The target is a tetracyclin repressor-like C-terminal domain-containing protein from Streptomycetaceae.

Target sequence: MGYPFQSADRSRTLWDPALSVGQTYVALARKVGEQYGLPTGLTENERLGGSDVDLTVFQQFTQGVYDRYCSTNNFVLHGLLRGLLLTSIVILEKGGGSVARNHQWEGGLLDDLDAYVRAMWTD

Starting nanobody, numbered sequentially rather than by an antibody scheme: QVQLVESGGGLAQAGGSLRLSCAASGRTSSIIYMAWFRQPPGKEREFVAAGEWSGGRTYYADSVKGRFTISRDNAKNTVYLQMNSLKPEDTAVYYCAAAVLDLRSGGNWDTYWGQGTQVTVSS

The predicted pose of the binder on its target:
């Protein structure tokens, strides 16, 4: 049973993980969003399942998490945010967006991105 | 407290090689990253390379990727920067840095810096 992430017009599937994986991502994204005052842009579709992604809002969410990840000096927080951030970047890029890379050092974040792209690949 | 002592700077010809060393002493068990930064004449300090203290992952600025290699000798608590195919643009003061856990902070780190070593690459 899957949990598809779709563009708000349903023209594209951005990511289609297993149900528990998708639900876990949404729960984490919402809690991190609440912590930092960042709306996620994710709306659960109770009838069809999965989430609709408002890419304009999700762009701002992903950028906000990226900025926090790059500016913290806390090793534990880096670890807590890294997986969420990498997943969010892949979803955003599949939807045609990207983060503004406005930090000189990103803790090696983008060195892991190819692995996430491959793991999250959706035709 | 961590103390960092750099060595190995000097004059090189374009296309040549240099190897920088950074010896760490003190509370080295709390180091999580070692890094090299550089400050070219009249410019702000910029990232060069970093490595995880306990792991094998290394990170490079795009401008040095493929030419510079960061490595570590655990027995000597020393990190190296092997600089090959040197260019005049590599001329800078090179700084070693360590990210060191503040064990009373719940995961914050502080950054400690060496005093720097001059690298000059003539054309």
């Amino acid at each position: 049973m899957g949990y598809p992430f779709q563009s708000a017009d349903r023209s594209r599937t951005l990511w289609d993980p297993a149900l528990s994986v998708g639900q876990t991502y949404v729960a984490l994204a919402r809690k991190v969003g609440e912590q930092y005052g960042l709306p996620t842009g994710l709306t659960e579709n109770e009838r069809l399942g999965g989430s609709d992604v408002d890419l304009t809002v999700f762009q701002q969410f992903t950028q906000g998490v990226y900025d926090r990840y790059c500016s913290t000096n806390n090793f534990v927080l880096h670890g807590l945010l890294r997986g969420l951030l990498l997943t969010s970047i892949v979803i955003l890029e599949k939807g045609g967006g990207s983060v503004a890379r406005n930090h000189q050092w990103e803790g090696g974040l983008l060195d892991d991105l190819d692995a996430y792209v491959r793991a999250m690949w959706t035709d | 407290q961590v103390q960092l002592v750099e060595s190995g700077g000097g004059l090189a010809q374009a296309g040549g090689s240099l190897r920088l060393s950074c010896a760490a002493s003190g509370r080295t068990s709390s180091i999580i990253y070692m890094a090299w930064f550089r400050q070219p004449p009249g410019k702000e300090r910029e990232f060069v390379a970093a490595g995880e203290w306990s792991g094998g992952r290394t990170y490079y600025a795009d401008s040095v990727k493929g030419r510079f290699t960061i490595s570590r000798d655990n027995a000597k608590n020393t990190v190296y920067l092997q600089m090959n195919s040197l260019k005049p643009e590599d001329t800078a003061v090179y700084y070693c840095a360590a990210a060191v856990l503040d064990l009373r902070s719940g995961g914050n780190w502080d950054t400690y810096w060496g005093q720097g070593t001059q690298v000059t690459v003539s054309s």

All structures and binding effects described here are model predictions, and experiments might show otherwise.

## Design 1: Positions 33, 59 and 108

Tyr33His/Tyr59Phe/Asn108Gln was predicted to impair binding relative to the starting nanobody, which remained the baseline. In the starting complex, Tyr33 of CDR1 lay against target Trp105, Tyr59 of CDR2 covered target Gly107 and Gly108, and Asn108 of CDR3 hydrogen-bonded to target Asn74. The mutations shrank one ring, removed a hydroxyl from another and lengthened the amide side chain. Each was modest, but the variant could not be placed reliably on the target, so its contacts were unknown.

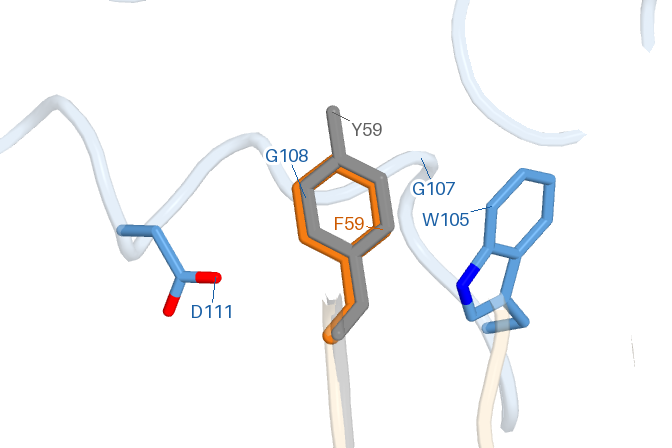
Tyr59Phe overlaid on the baseline pose, with the old side chain gray, the new one orange, and target Trp105, Gly107, Gly108 and Asp111 blue. Throughout, dashed lines are the polar contacts of just the one model drawn; the discussion ignores those that don't recur across predictions.

## Design 2: Positions 30, 32 and 110

With Ser30Asn/Ile32Leu/Asp110Tyr, predicted affinity fell, and the baseline was kept. Of these binder residues, only Ile32 in CDR1 had made a steady contact, with target Phe75. Leucine is similarly hydrophobic but branches farther from the backbone and may have fitted that ring less well. No dependable binding mode emerged, and the other two mutations could also have contributed.

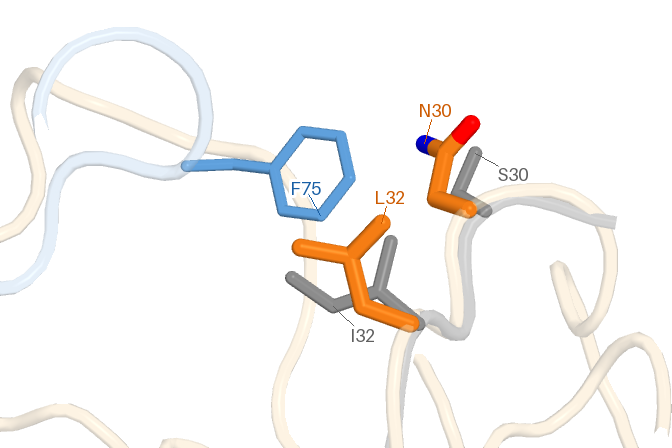
Ile32Leu and Ser30Asn overlaid on the baseline pose, with target Phe75.

## Design 3: Positions 59 and 109

Tyr59Ile/Trp109Leu was predicted to destabilize the complex and was not retained. Trp109 in CDR3 had rested against target Asn73, Asn74, Phe75 and His78, while its backbone hydrogen-bonded to Asn73. Both mutations replaced a flat ring with a branched aliphatic group, which would probably cover these surfaces less fully. The variant's position on the target was unresolved.

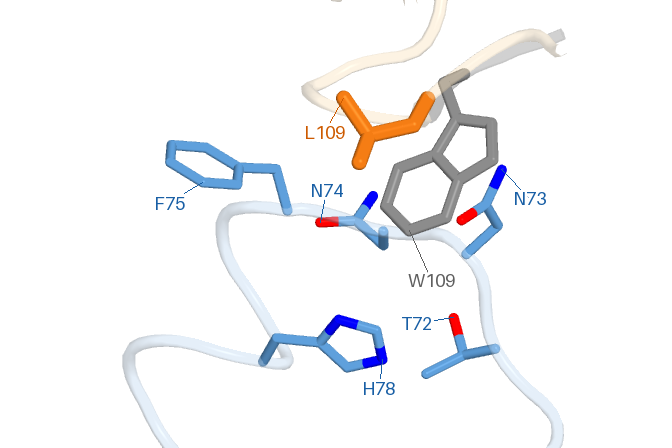
Trp109Leu with target Thr72, Asn73, Asn74, Phe75 and His78.

## Design 4: Positions 50 and 109

Predicted affinity also fell for Ala50Ile/Trp109Ser, leaving the baseline unchanged. The methyl group of Ala50 in CDR2 had touched target Trp105, and isoleucine may have crowded it. Serine at binder position 109 removed nearly all of a broadly contacting side chain. Without a reliable model of the complex, crowding and lost surface could not be told apart.

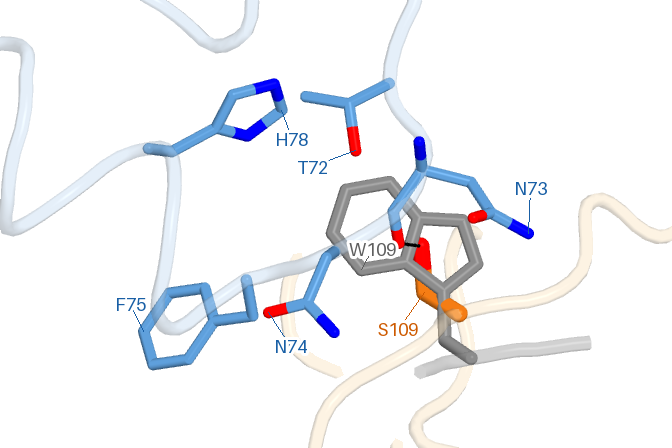
Trp109Ser beside target residues Thr72 to Phe75 and His78.

## Design 5: Position 108

Asn108Ile alone was predicted to impair binding and was discarded. The binder's asparagine had leaned against target Asn73 and hydrogen-bonded to Asn74, and isoleucine has no side-chain donor or acceptor to offer these polar neighbors. Although the new arrangement was uncertain, the single mutation tied the loss to this position and suggested that the amide mattered.

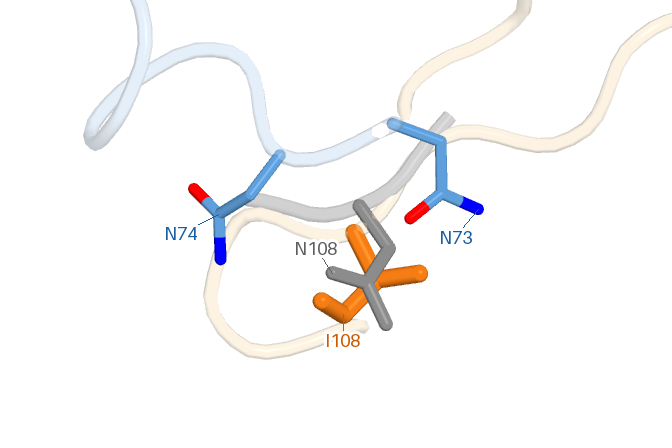
Asn108Ile with target Asn73 and Asn74.

## Design 6: Positions 33, 57 and 101

The Tyr33Glu/Arg57Ser/Leu101Trp design was predicted to destabilize the complex, so the baseline stood. Glutamate put a negative charge where the binder's tyrosine had met target Trp105. Serine removed the salt bridge from Arg57 in CDR2 to target Asp112, though it also removed a positive charge near target Arg82. Tryptophan enlarged a CDR3 residue that had only grazed target Phe75. No trustworthy pose was available to separate these effects.

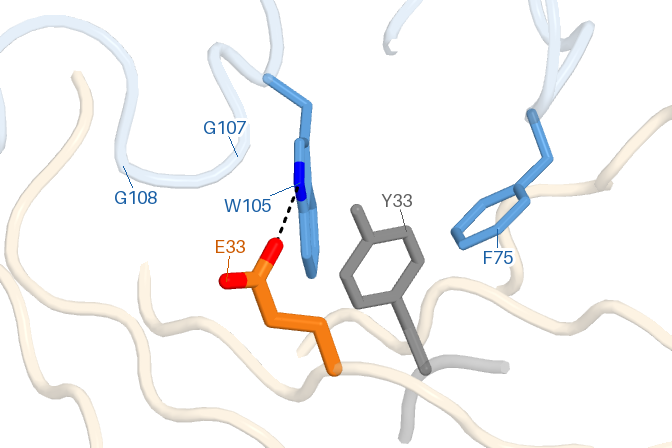
Tyr33Glu with target Phe75, Trp105, Gly107 and Gly108.

## Design 7: Positions 101, 106 and 108

Leu101Ser/Gly106Lys/Asn108Ile, all within CDR3, lowered predicted affinity and was set aside. Binder Gly106 had hydrogen-bonded to target Asn74 through its backbone, which lysine could in principle also do, while Leu101 had made little contact. The variant's placement was uncertain. Since Asn108Ile had been unfavorable by itself, the result said little about the other two mutations.

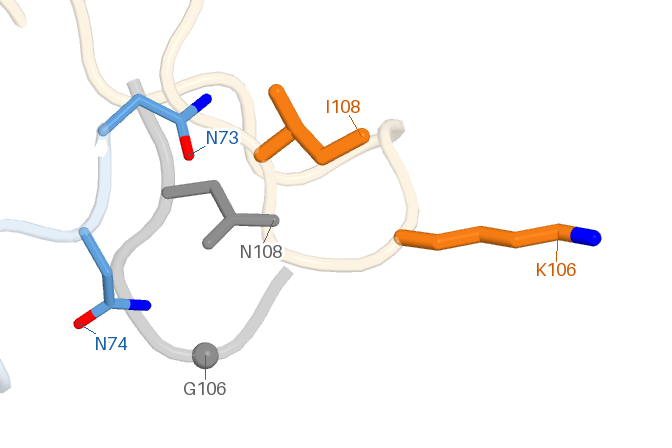
Asn108Ile and Gly106Lys overlaid on the baseline pose, with target Asn73 and Asn74.

## Design 8: Positions 32 and 101

Ile32Leu/Leu101Trp was predicted to impair binding, and the baseline again stayed. Both original side chains had been next to target Phe75, Ile32 in firm contact and Leu101 at the margin. Reshaping one while enlarging the other may have left the ring a poorer fit, but no convincing complex was obtained to check this.

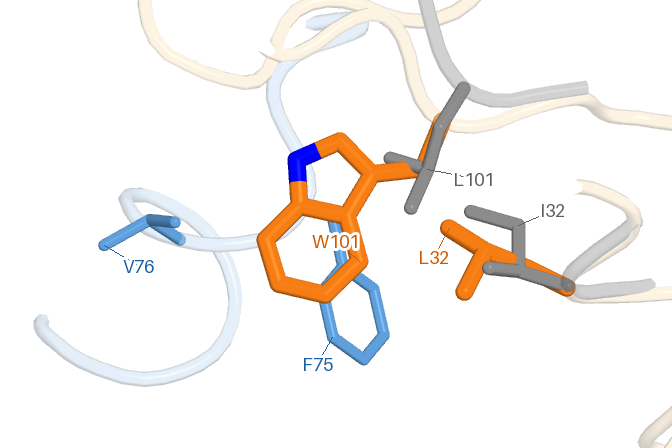
Leu101Trp and Ile32Leu overlaid on the baseline pose, with target Phe75 and Val76.

## Design 9: Positions 57 and 107

For Arg57Tyr/Gly107Leu, predicted affinity fell, and neither mutation was kept. Tyrosine could not reproduce the arginine's salt bridge to target Asp112. Binder Gly107 in CDR3 had formed a main-chain hydrogen bond with the backbone of target Phe75, a close approach that a leucine side chain might obstruct. Both explanations were tentative because the binding mode was undefined.

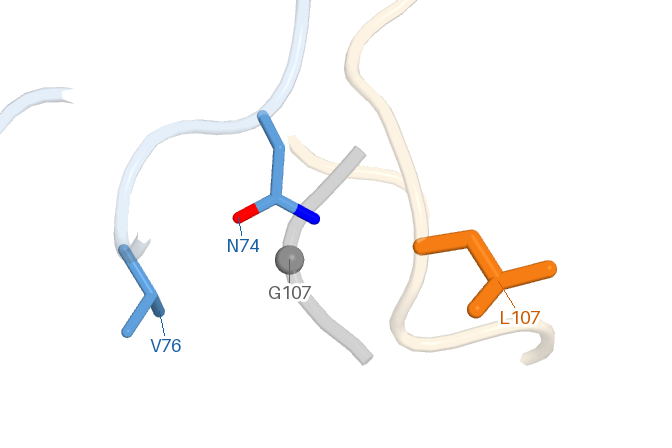
Gly107Leu overlaid on the baseline pose, with target Asn74 and Val76.

## Design 10: Positions 59 and 109

Tyr59Trp/Trp109Tyr was predicted to improve binding and became the baseline. Trp59 kept the contacts with target Gly107 and Gly108 and also reached Trp105 and Asp111. Tyr109 preserved the backbone hydrogen bonds to target Asn73 and touched the same residues as the tryptophan had. Elsewhere, binder Tyr33 gained contact with target Phe75, and framework Phe37 with target Trp105.

Unlike design 3, this pair left both positions aromatic. The wider reach of Trp59 was a plausible source of the gain, although neither mutation was tested alone.

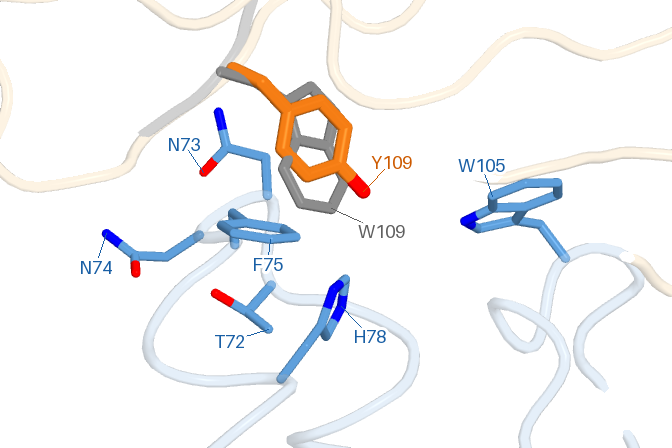
Trp109Tyr with target Thr72 to Phe75, His78 and Trp105.

## Design 11: Position 33

Predicted affinity rose with Tyr33Lys, which was carried forward. The tyrosine had touched target Phe75 and Trp105. Lysine gave up the first contact, kept the second and added a salt bridge to target Glu106. Binder Tyr109 also gained a hydrogen bond to Glu106, Phe47 met target Gln104 and Ala99 met Trp105. These changes came with the loss of a salt bridge from binder Lys65 to target Asp111 and of the contact between binder Asn108 and target Asn73.

Lysine probably suited the site because its hydrocarbon chain could lie along the indole while its charged tip reached a polar partner. The histidine and glutamate tried earlier lacked this combination of length and positive charge.

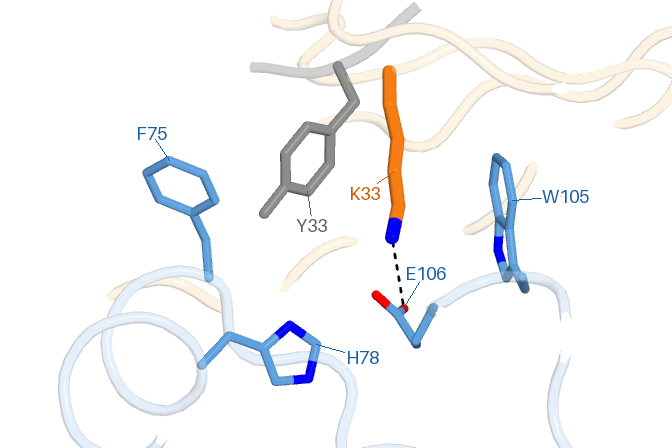
Tyr33Lys with target Phe75, His78, Trp105 and Glu106.

## Design 12: Positions 35, 97 and 111

Ala35Gly/Ala97Trp/Thr111Glu was predicted to stabilize the complex greatly and replaced the baseline. At the base of CDR3, Ala97 had only brushed target Trp105, whereas Trp97 settled against it. Gly35 in CDR1 lost the alanine's contact with Trp105 but may have made room for the new ring. Binder residue 111 traded a marginal contact with Trp105 for one with target Asn73.

Lys33 exchanged its salt bridge for a hydrogen bond to the backbone of target Gly107, and the contacts of binder Phe47 with target Gln104 and Trp59 with target Gly107 disappeared. Better enclosure of Trp105 probably outweighed these losses, but the gain belonged to the three mutations together.

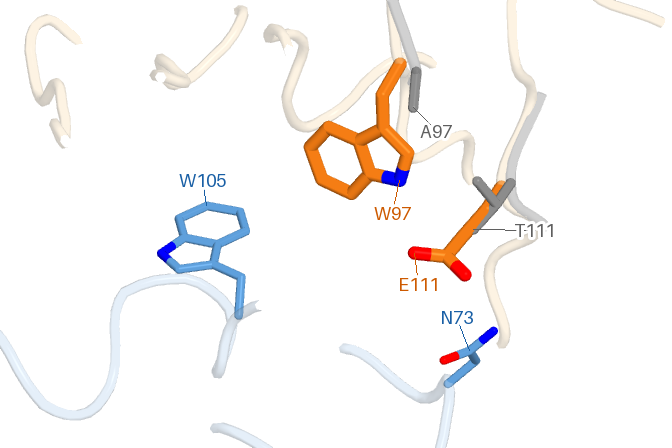
Ala97Trp and Thr111Glu with target Asn73 and Trp105.

## Design 13: Positions 32 and 106

With Ile32Asn/Gly106Leu, predicted affinity fell sharply, and design 12 remained the baseline. Asn32 no longer held target Phe75, although binder Leu101 now contacted it. Leu106 retained the backbone hydrogen bond to target Asn74. Lys33 lost its bond to target Gly107, Tyr109 lost contact with Asn74, and Arg57 was no longer close to target Arg82. Putting a polar group in place of a hydrophobic partner for Phe75 was the most evident cost, though replacing the flexible glycine may also have strained CDR3.

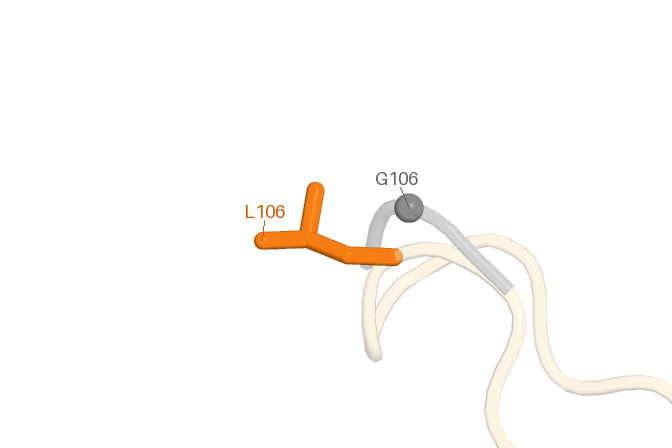
Gly106Leu, with no target residue near enough to be drawn.

## Design 14: Positions 30 and 32

Ser30Asn/Ile32Phe was predicted to improve binding and was adopted as the baseline. Phe32 maintained the contact with target Phe75, now ring against ring, and binder Leu101 joined it. Asn30, like the serine before it, made no steady contact. The larger hydrophobic cluster therefore seemed the likelier explanation, although Ile32Phe was not tested separately.

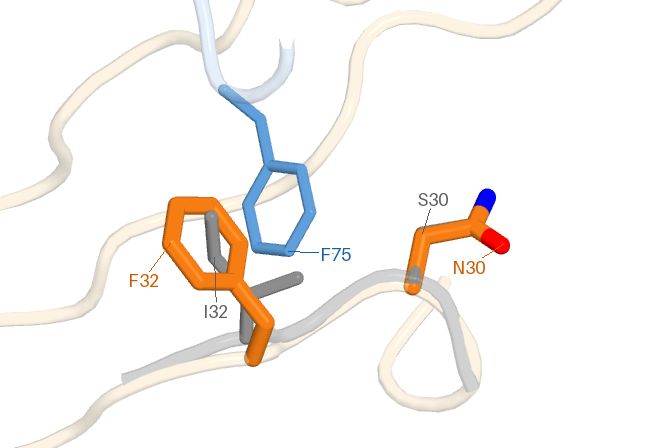
Ile32Phe and Ser30Asn with target Phe75.

## Design 15: Positions 108 and 109

Asn108Leu/Tyr109Ser was predicted to destabilize the complex severely, and design 14 was kept. Leucine removed the amide that had bonded to target Asn74, and serine removed the ring that had spanned target Asn73, Asn74, Phe75 and His78. The variant could not be positioned with any certainty. The result echoed designs 4 and 5, consistent with a need for a polar side chain followed by an aromatic one in this part of CDR3.

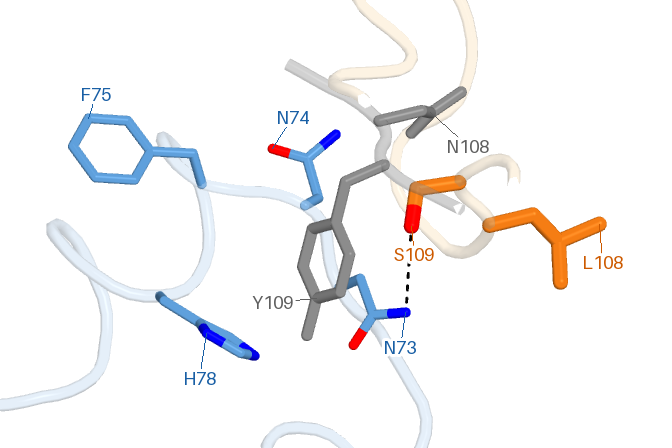
Tyr109Ser and Asn108Leu with target Asn73, Asn74, Phe75 and His78.

## Design 16: Positions 57 and 107

Arg57Asn/Gly107His caused a large fall in predicted affinity and was not carried forward. The shorter, neutral asparagine could not form the salt bridge to target Asp112, and histidine added bulk where the binder's backbone had met that of target Phe75. As in design 9, the pose was unresolved and both positions changed together, so their separate importance remained open.

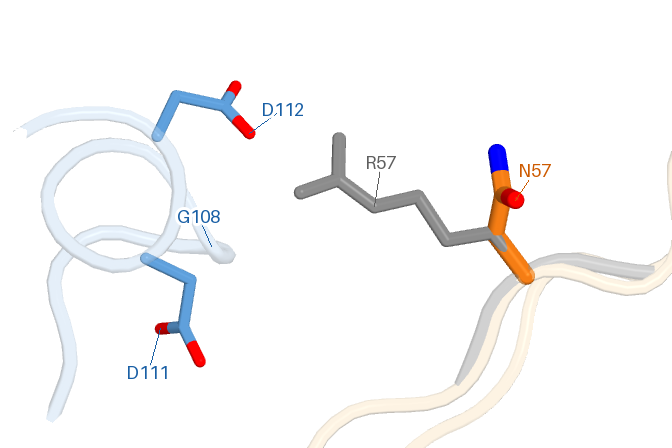
Arg57Asn overlaid on the baseline pose, with target Gly108, Asp111 and Asp112.

## Design 17: Positions 32 and 109

Phe32Leu/Tyr109Trp was predicted to impair binding, and the baseline was retained. Leu32 made only a glancing contact with target Phe75, and binder Leu101 lost its hold on that ring. Trp109 covered the same target residues as tyrosine and kept the main-chain bond to Asn73, but a further hydrogen bond to Asn73 was lost. Framework Arg45 gained a backbone hydrogen bond with target Gln104. The loosened cluster around Phe75 may explain much of the decline, in keeping with the earlier designs containing Leu32.

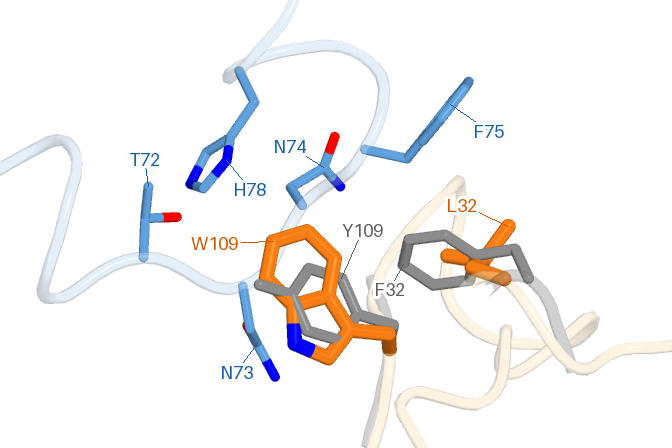
Tyr109Trp and Phe32Leu with target Thr72 to Phe75 and His78.

## What the predictions favored

Design 14 was the best overall, with a confidently modelled interface and far stronger predicted binding than the starting nanobody. It carried Ser30Asn/Ile32Phe/Tyr33Lys/Ala35Gly/Tyr59Trp/Ala97Trp/Trp109Tyr/Thr111Glu.

Final sequence: QVQLVESGGGLAQAGGSLRLSCAASGRTSNIFKMGWFRQPPGKEREFVAAGEWSGGRTWYADSVKGRFTISRDNAKNTVYLQMNSLKPEDTAVYYCWAAVLDLRSGGNYDEYWGQGTQVTVSS

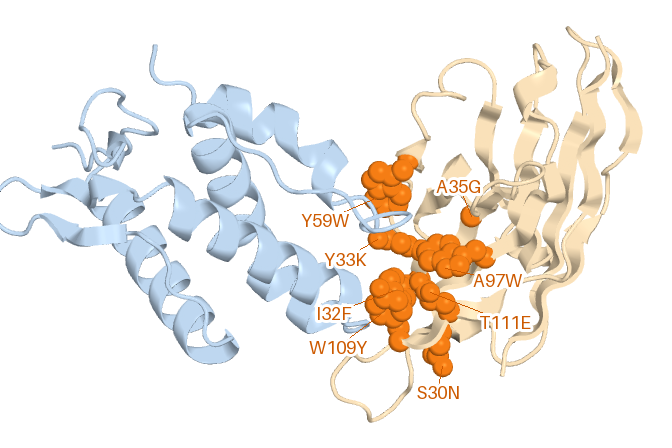
The final complex, with the target pale blue, the binder pale orange and the side chains that differ from the start as orange spheres.

The predictions favored surrounding two aromatic residues of the target. Trp105 was enclosed by binder Phe37, Phe47, Ala50, Trp59, Trp97 and Lys33, with tryptophans favored at 59 and 97, the latter alongside Gly35. Position 33 suited a long side chain with a positively charged tip. Target Phe75 was best served by phenylalanine at binder position 32, supported by Leu101 and an aromatic residue at 109, where tyrosine appeared preferable.

Polar contacts completed the interface. Binder Gly106, Gly107, Asn108 and Tyr109 hydrogen-bonded to the target stretch from Asn73 to Phe75, Arg57 paired with target Asp112, and Arg45 bonded to target Gln104.

The predictions argued against a hydrophobic residue at binder position 108, shown directly for isoleucine. Less certainly, because the mutations came in groups, they also disfavored leucine or asparagine at 32, loss of the ring at 59 or 109, bulky replacements for the glycines at 106 and 107, and removal of the positive charge at 57.